The target is a uridine/cytidine kinase from Gammaproteobacteria.

Target sequence: MRRVIAIAGGSGSGKSTLAAALVASMGQDHATLLPIDAYYHDLAHLGSEEREAVNFDHPDALDLDLFAAHIDALRSGRAVACPTYDFTTHCRLLDTANISPRNTILVEGILVASRADLRATFDTLIFVATDAELRWQRRLQRDQHERGRDLGSIERFWARAEGTFAEWGARAESTADLVVDGGHKVAVMTELVADYLRQQQDH

Starting nanobody (VHH), numbered sequentially along the chain: QLQLVESGGGLVQAGGSMRLSCAASGFASIKPMGWHRQAPGKQRELVAKIKGGSTYYDDSVKGRFTISRDNTKNTVYLQMNSLKVEDTAVYYCAANETLPLILIKYWGQGTQVTVSS

The predicted pose of the binder on its target:
Amino acid sequence: MRRVIAIAGGSGSGKSTLAAALVASMGQDHATLLPIDAYYHDLAHLGSEEREAVNFDHPDALDLDLFAAHIDALRSGRAVACPTYDFTTHCRLLDTANISPRNTILVEGILVASRADLRATFDTLIFVATDAELRWQRRLQRDQHERGRDLGSIERFWARAEGTFAEWGARAESTADLVVDGGHKVAVMTELVADYLRQQQDH
Amino acid sequence: QLQLVESGGGLVQAGGSMRLSCAASGFASIKPMGWHRQAPGKQRELVAKIKGGSTYYDDSVKGRFTISRDNTKNTVYLQMNSLKVEDTAVYYCAANETLPLILIKYWGQGTQVTVSS
Repeated sequence: MRRVIAIAGGSGSGKSTLAAALVASMGQDHATLLPIDAYYHDLAHLGSEEREAVNFDHPDALDLDLFAAHIDALRSGRAVACPTYDFTTHCRLLDTANISPRNTILVEGILVASRADLRATFDTLIFVATDAELRWQRRLQRDQHERGRDLGSIERFWARAEGTFAEWGARAESTADLVVDGGHKVAVMTELVADYLRQQQDH
Repeated sequence: QLQLVESGGGLVQAGGSMRLSCAASGFASIKPMGWHRQAPGKQRELVAKIKGGSTYYDDSVKGRFTISRDNTKNTVYLQMNSLKVEDTAVYYCAANETLPLILIKYWGQGTQVTVSS
């Protein structure tokens, strides 16, 4: 039976890097990644000003029904057409990415465990715990250098996102099967998590 | 092998009392332990925990629930008094194994508590 492993944590925690490193460690013949960030609702029907007001860190921004359906399909051995998303326009593109099932299905995201029904589908929940100050610095660096946003805009989005994370995302830590300190090198964390996951399979 | 085995759940009338037990086996030392609960359609939430001599309770259960521990039996108890319908949930025992850079949480199978009006 295929297993679903979820990796949660705040923005800037290192969860995406860890997820990618785990897929690489297991091999792409054995593991696949289903990225929750591909599952934002298509906002093509809204003007640009209306799109700017959307809180993308809130569960309502995500098409969690489709995400859940695709996890179920992959667990059942069926490939899925994962949406592709343009983060500059906040629209779904016409192209999709075919994702084939593997024995290990990794999902990761800030809000991956935000609904109880989603949480119930995961065989293992891993939480990457990283101090908010470090997560802020990582997000600030990315948004200034990669996305060209001014500091005032970044601060407003951060305040909103942290409130939403506190309400919906952070509680995953208390119910996680494994909590990982995200302030350390990814290679060390990958090794520890990979060892943990191997021991679970050995029974 | 590490195991947590809950017992003591069942049906009880509102205002009544119930005691849950969690026997821990296979752990090399006494670990921080606690109780979580999950109501239908809700996320699992922390109810009470005990570490050494220190205890913690969620605000919704303070004054009504008491967590205690018998180290000679490696067993943790949850005494639940003045039960309310909203206390209806599956109750899970948990134990925390703290290692460098990671925390592993072990879970019991859960025991149903149903409070009828």

Every structure and binding change described here is a computational prediction, not a measurement.

## Design 1: isoleucine to leucine

Problem: Would the binder's I102L variant outcompete the parent sequence, the best design so far, for the target?

Solution: No, it is predicted to lose by a wide margin. In the starting nanobody, I102 of CDR3 rests against target residues L178, V180 and L192. With leucine, no reliable bound structure emerges. The two side chains share size and hydrophobicity, so the branching of isoleucine probably matters, either for fitting this patch or for keeping the backbone extended.

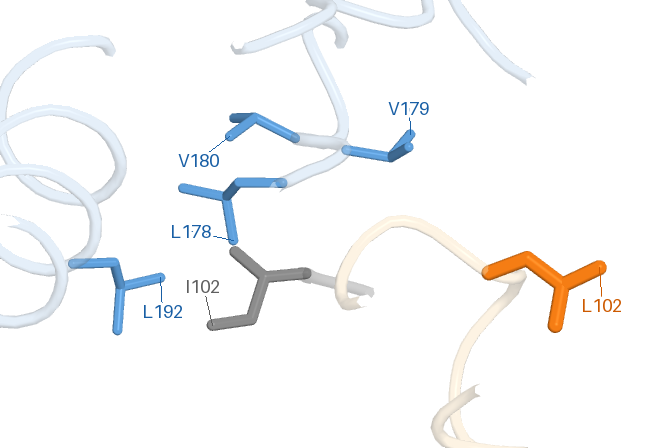
I102L is overlaid on the parent's pose, with the old side chain gray, the new one orange and target L178, V179, V180 and L192 blue. Here and below, any dashes link polar atoms that lie close in one sampled model; the text follows the consensus of the predictions, so the two can differ.

## Design 2: two aromatic rings

Problem: Would the L101F/K105Y variant be preferred over the parent sequence for engaging the target?

Solution: No, the parent is predicted to bind far better. Its CDR3 residues L101 and K105 form backbone-to-backbone hydrogen bonds with target D181 and D177 respectively, and L101 also touches target H184 and L192. The variant cannot be placed with confidence. The rings may disturb this strand-like pairing, but neither edit can be blamed individually.

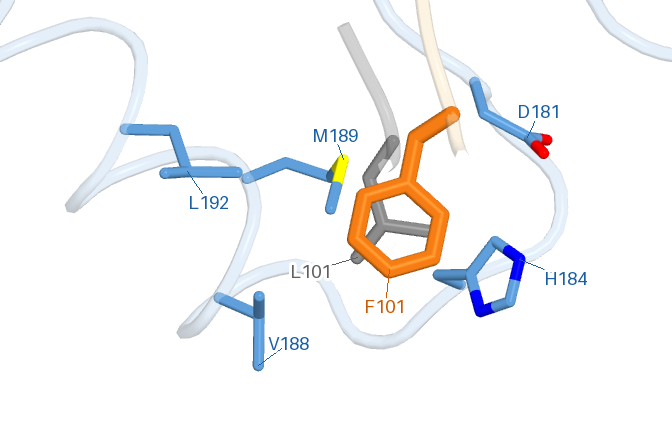
L101F is overlaid on the parent's pose near target D181, H184 and L192.

## Design 3: a ring and an amide

Problem: Is L101F/I104N expected to increase the affinity of the binder for the target?

Solution: No; a large decrease is expected. In the parent's CDR3, L101 meets target D181, H184 and L192, while I104 leans on target Y196. The variant has no dependable binding mode. Asparagine offers less nonpolar surface to the tyrosine ring, though the phenylalanine shared with design 2 could equally be responsible.

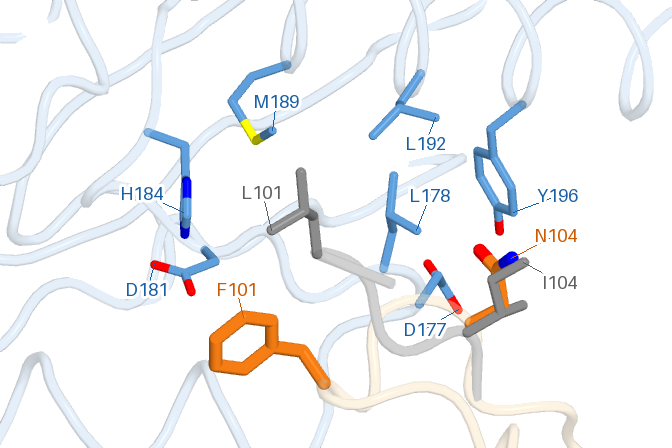
L101F/I104N is overlaid on the parent's pose beside target D181, H184, L192 and Y196.

## Design 4: positions 101 and 103

Problem: Would the L101G/L103I variant outcompete the parent sequence for the target?

Solution: Yes, it is predicted to, and it becomes the parent sequence. Both CDR3 positions keep their backbone hydrogen bonds, G101 with target D181 and I103 with target V179. The packing of L101 against target H184 and L192 disappears, as does that of L103 against V179, while binder framework residue Q43 gains contact with target R115.

Backbone pairing seems to matter more here than side-chain coverage. Glycine may relieve strain in the loop, and β-branched isoleucine favors an extended strand, but their contributions cannot be separated.

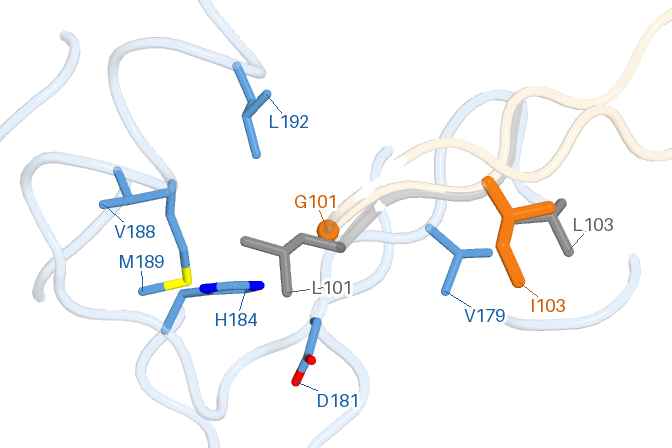
L101G/L103I is shown with target V179, D181, H184 and L192.

## Design 5: tyrosine at 103

Problem: Would the I103Y variant be preferred over the parent sequence for engaging the target?

Solution: No, computed binding is much better for the parent. Binder I103 pairs its backbone with V179, on a target strand, whereas the tyrosine variant finds no convincing position. Exchanging a compact, β-branched side chain for a large ring may unsettle the middle of the paired segment.

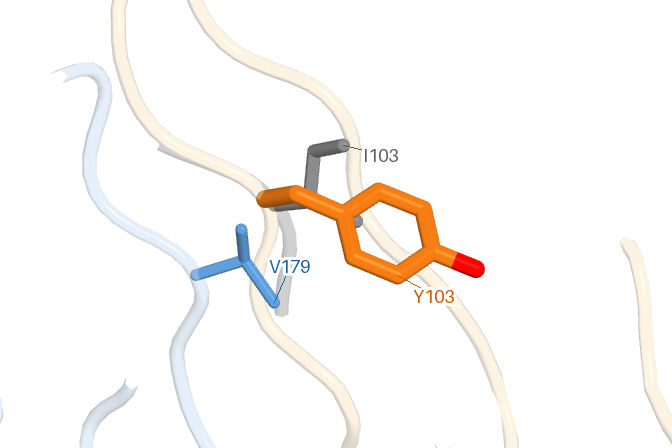
I103Y is shown beside target V179.

## Design 6: positions 102 and 104

Problem: Is I102R/I104L expected to increase the binder's affinity for the target?

Solution: No; a steep drop is expected. Binder I102 covers target L178, V180 and L192, and binder I104 contacts target Y196. After the edits, the complex is too uncertain to assign contacts. Placing a charge against three hydrophobic residues is the likelier cost, although I104L may contribute.

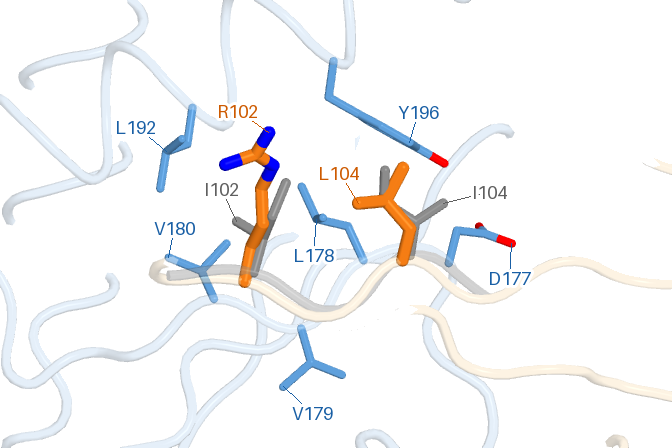
I102R/I104L is shown with target L178, V180, L192 and Y196.

## Design 7: arginine at 101

Problem: Would the G101R variant outcompete the parent sequence for the target?

Solution: No, it is predicted to lose. Binder G101 makes only the backbone hydrogen bond with target D181. Arginine keeps it and also lies against target H184, forming a hydrogen bond there. These added contacts may not repay the cost of ordering a long side chain and giving up the backbone freedom of glycine.

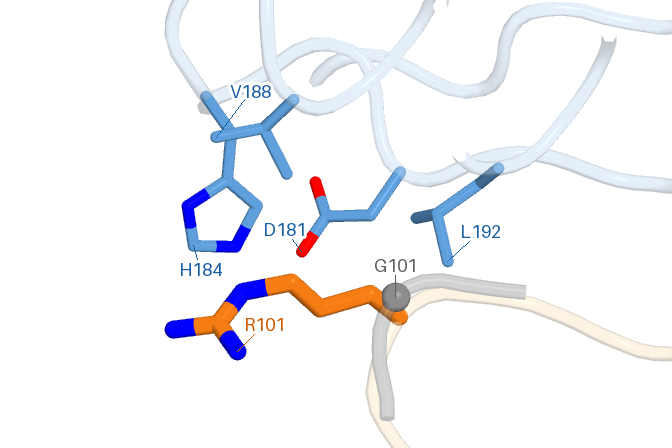
G101R is shown with target D181, H184, V188 and L192.

## Design 8: aspartate at 101

Problem: Would the G101D variant be preferred over the parent sequence for engaging the target?

Solution: No, the parent is modelled to bind far better. Aspartate retains glycine's backbone bond with target D181, adds a hydrogen bond to target H184 and touches both H184 and L192. Partly burying a carboxylate beside leucine may be costly. Since both charges do worse than glycine, the position may simply prefer to have no side chain.

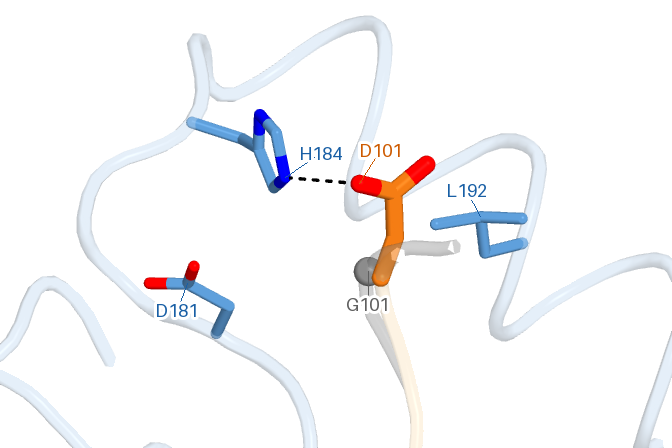
G101D is shown with target D181, H184 and L192.

## Design 9: proline in CDR1

Problem: Is K31P expected to increase the affinity of the binder for the target?

Solution: Yes, an increase is expected, and K31P joins the parent sequence. Neither lysine nor proline at this CDR1 position holds a lasting contact with the target, so contacts do not explain the gain. Proline might help indirectly by restricting the shape of the loop.

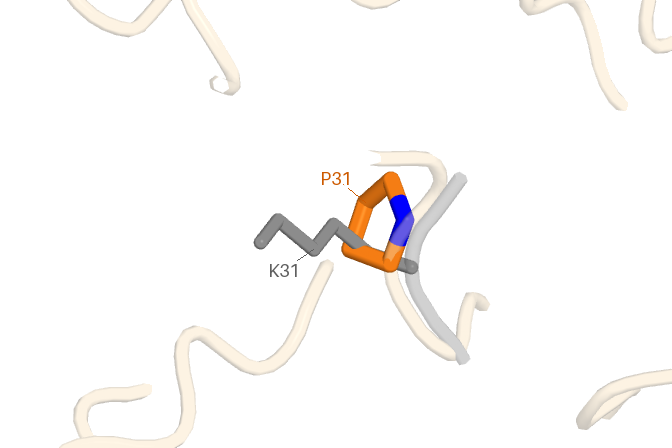
K31P is shown with no target residue near enough to draw.

## Design 10: proline at 102

Problem: Would the I102P variant outcompete the parent sequence for the target?

Solution: No, it is predicted to fall far behind. Binder I102 sits against target L178, V180 and L192, and with proline no trustworthy complex is obtained. Proline probably cannot cover the same patch, and its ring may kink the backbone between binder G101 and I103, both of which pair with the target.

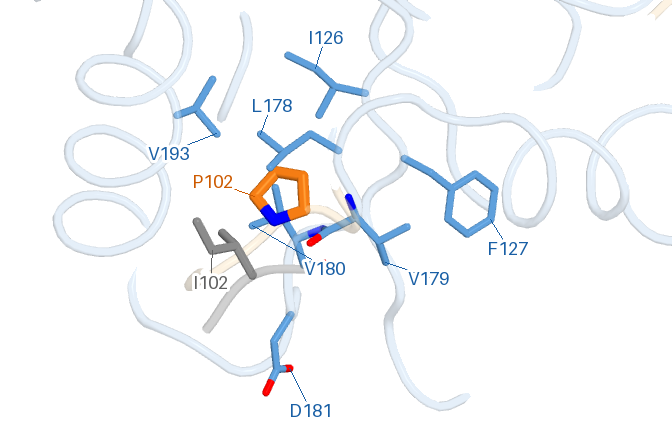
I102P is overlaid on the parent's pose near target L178, V179, V180 and D181.

## Design 11: arginine at 104

Problem: Would the I104R variant be preferred over the parent sequence for engaging the target?

Solution: No; predicted binding is about the same, and the parent keeps I104. Isoleucine contacts target Y196. Arginine preserves that contact, reaches target L178 and hydrogen-bonds to target Q199. Its aliphatic stem plausibly stands in for isoleucine, while the cost of ordering and desolvating it may cancel the new interactions.

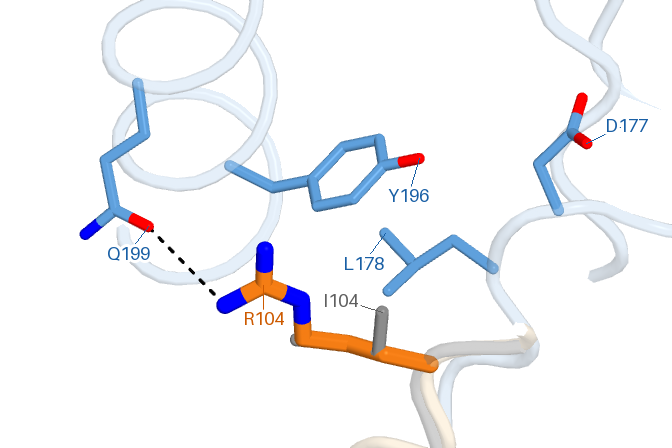
I104R is shown with target D177, L178, Y196 and Q199.

## Design 12: positions 97 and 103

Problem: Is E97Q/I103L expected to increase the binder's affinity for the target?

Solution: No; a decrease is expected. CDR3 position 97 has no persistent target contact as either glutamate or glutamine. Leucine at 103 keeps the backbone bond with target V179 and restores packing against it. The result fits a preference for β-branching at 103, but removing the charge at 97 could also play a part.

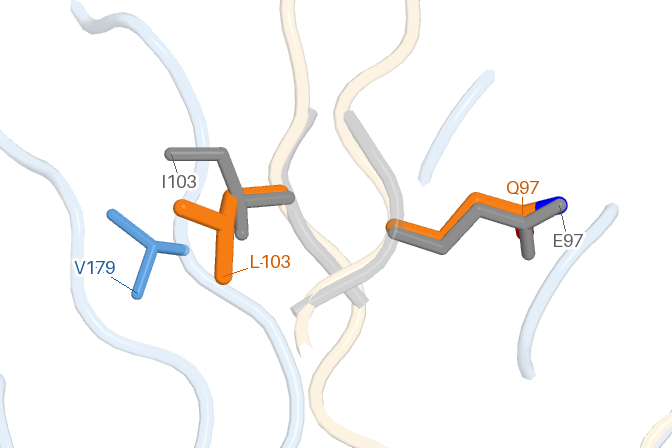
E97Q/I103L is shown with target V179.

## Design 13: phenylalanine at 103

Problem: Would the I103F variant outcompete the parent sequence for the target?

Solution: No, it is predicted to lose heavily. Binder I103 pairs with the backbone of target V179, but the variant's placement is uncertain. Phenylalanine fares like the tyrosine of design 5, which points to the ring or the lost β-branch as the cause, rather than the hydroxyl.

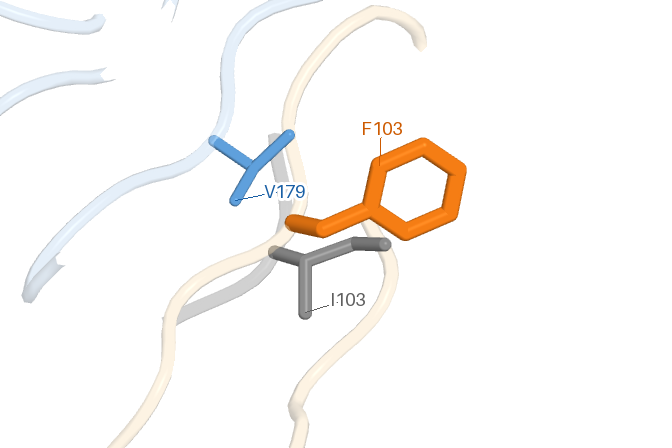
I103F is shown beside target V179.

## Design 14: threonine at 100

Problem: Would the P100T variant be preferred over the parent sequence for engaging the target?

Solution: No, the parent is computed to bind much better. P100 in CDR3 only grazes target L192, and threonine brushes target H184 and L192. So small a change in contact does not account for the loss. Proline may instead hold the loop in a shape that presents the following residues to the target.

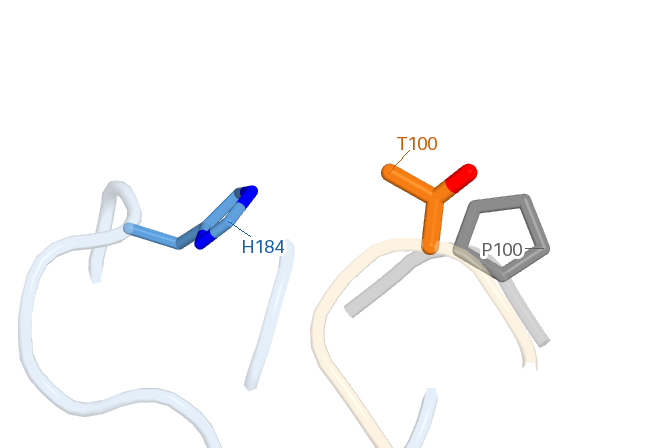
P100T is shown near target H184.

## Design 15: arginine at 105

Problem: Is K105R expected to increase the affinity of the binder for the target?

Solution: Yes, an increase is expected, and the edit is carried into the parent sequence. K105 in CDR3 pairs its backbone with target D177 and rests against that residue. Arginine keeps both interactions, lies against target S174 and adds hydrogen bonds to the backbone of target E173, S174 and A176.

The charge is unchanged, so the gain probably comes from geometry. A flat guanidinium group can donate hydrogen bonds to several carbonyls at once, which suits this spot where a target helix ends.

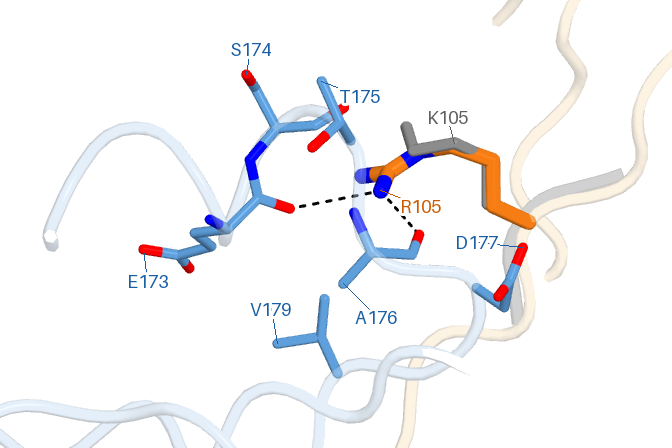
K105R is shown with target E173, S174, A176 and D177.

## Design 16: phenylalanine at 103 alongside R105

Problem: Would the I103F variant outcompete the parent sequence now that both carry R105?

Solution: No, it is predicted to lose by a large margin. This time the variant can be placed: F103 keeps isoleucine's backbone bond with target V179 and adds packing against it. Those contacts do not explain the loss, though it agrees with the idea that isoleucine better supports the paired strand.

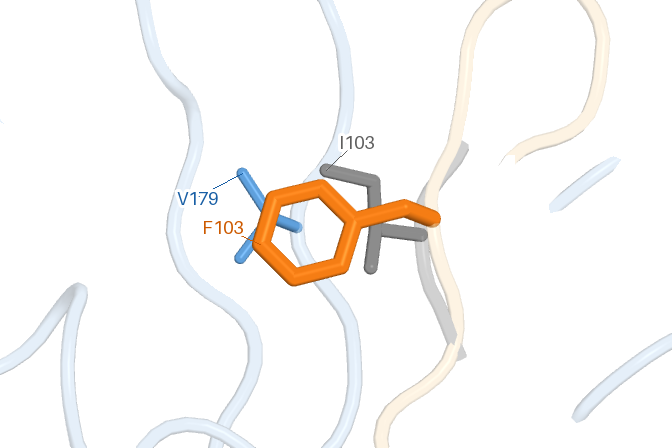
I103F is shown next to target V179.

## What the target wants from a binder

The best design overall is K31P/L101G/L103I/K105R. It is predicted to bind far better than the starting nanobody, and its interface is modelled with confidence.

Final sequence: QLQLVESGGGLVQAGGSMRLSCAASGFASIPPMGWHRQAPGKQRELVAKIKGGSTYYDDSVKGRFTISRDNTKNTVYLQMNSLKVEDTAVYYCAANETLPGIIIRYWGQGTQVTVSS

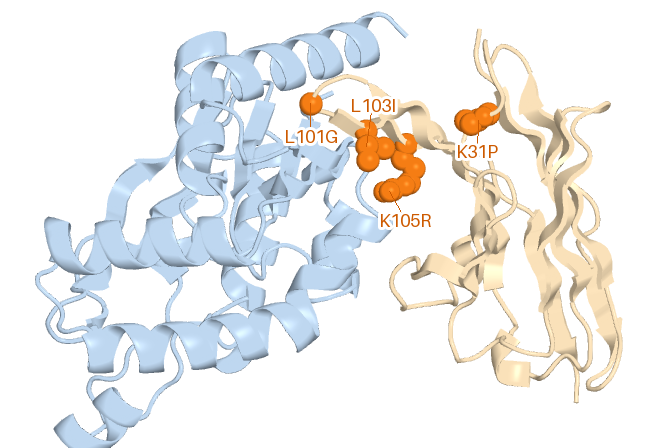
The final complex is shown with the target pale blue, the binder pale orange and the side chains that differ from the start as orange spheres.

The predictions favor an extended CDR3 whose positions 101, 103 and 105 pair with the backbone of target D181, V179 and D177. The binder's framework adds support: H36 and L46 meet target S174, Q43 engages target A113 to A116 and R119, and W107 contacts target T175 and D177.

Along CDR3, the favored residues are glycine at 101, isoleucine at 102 for the target's hydrophobic L178, V180 and L192, isoleucine at 103, and arginine at 105 for the backbone at the helix end. Position 104 accepts isoleucine or arginine against target Y196. Prolines at binder positions 31 and 100 are preferred despite little or no contact, possibly for loop shape.

The predictions argue against charges at 101, aromatic rings at 103, threonine at 100 and even a leucine in place of I102. Extra contacts alone are a poor guide here, since several variants add them and are still predicted to bind less well.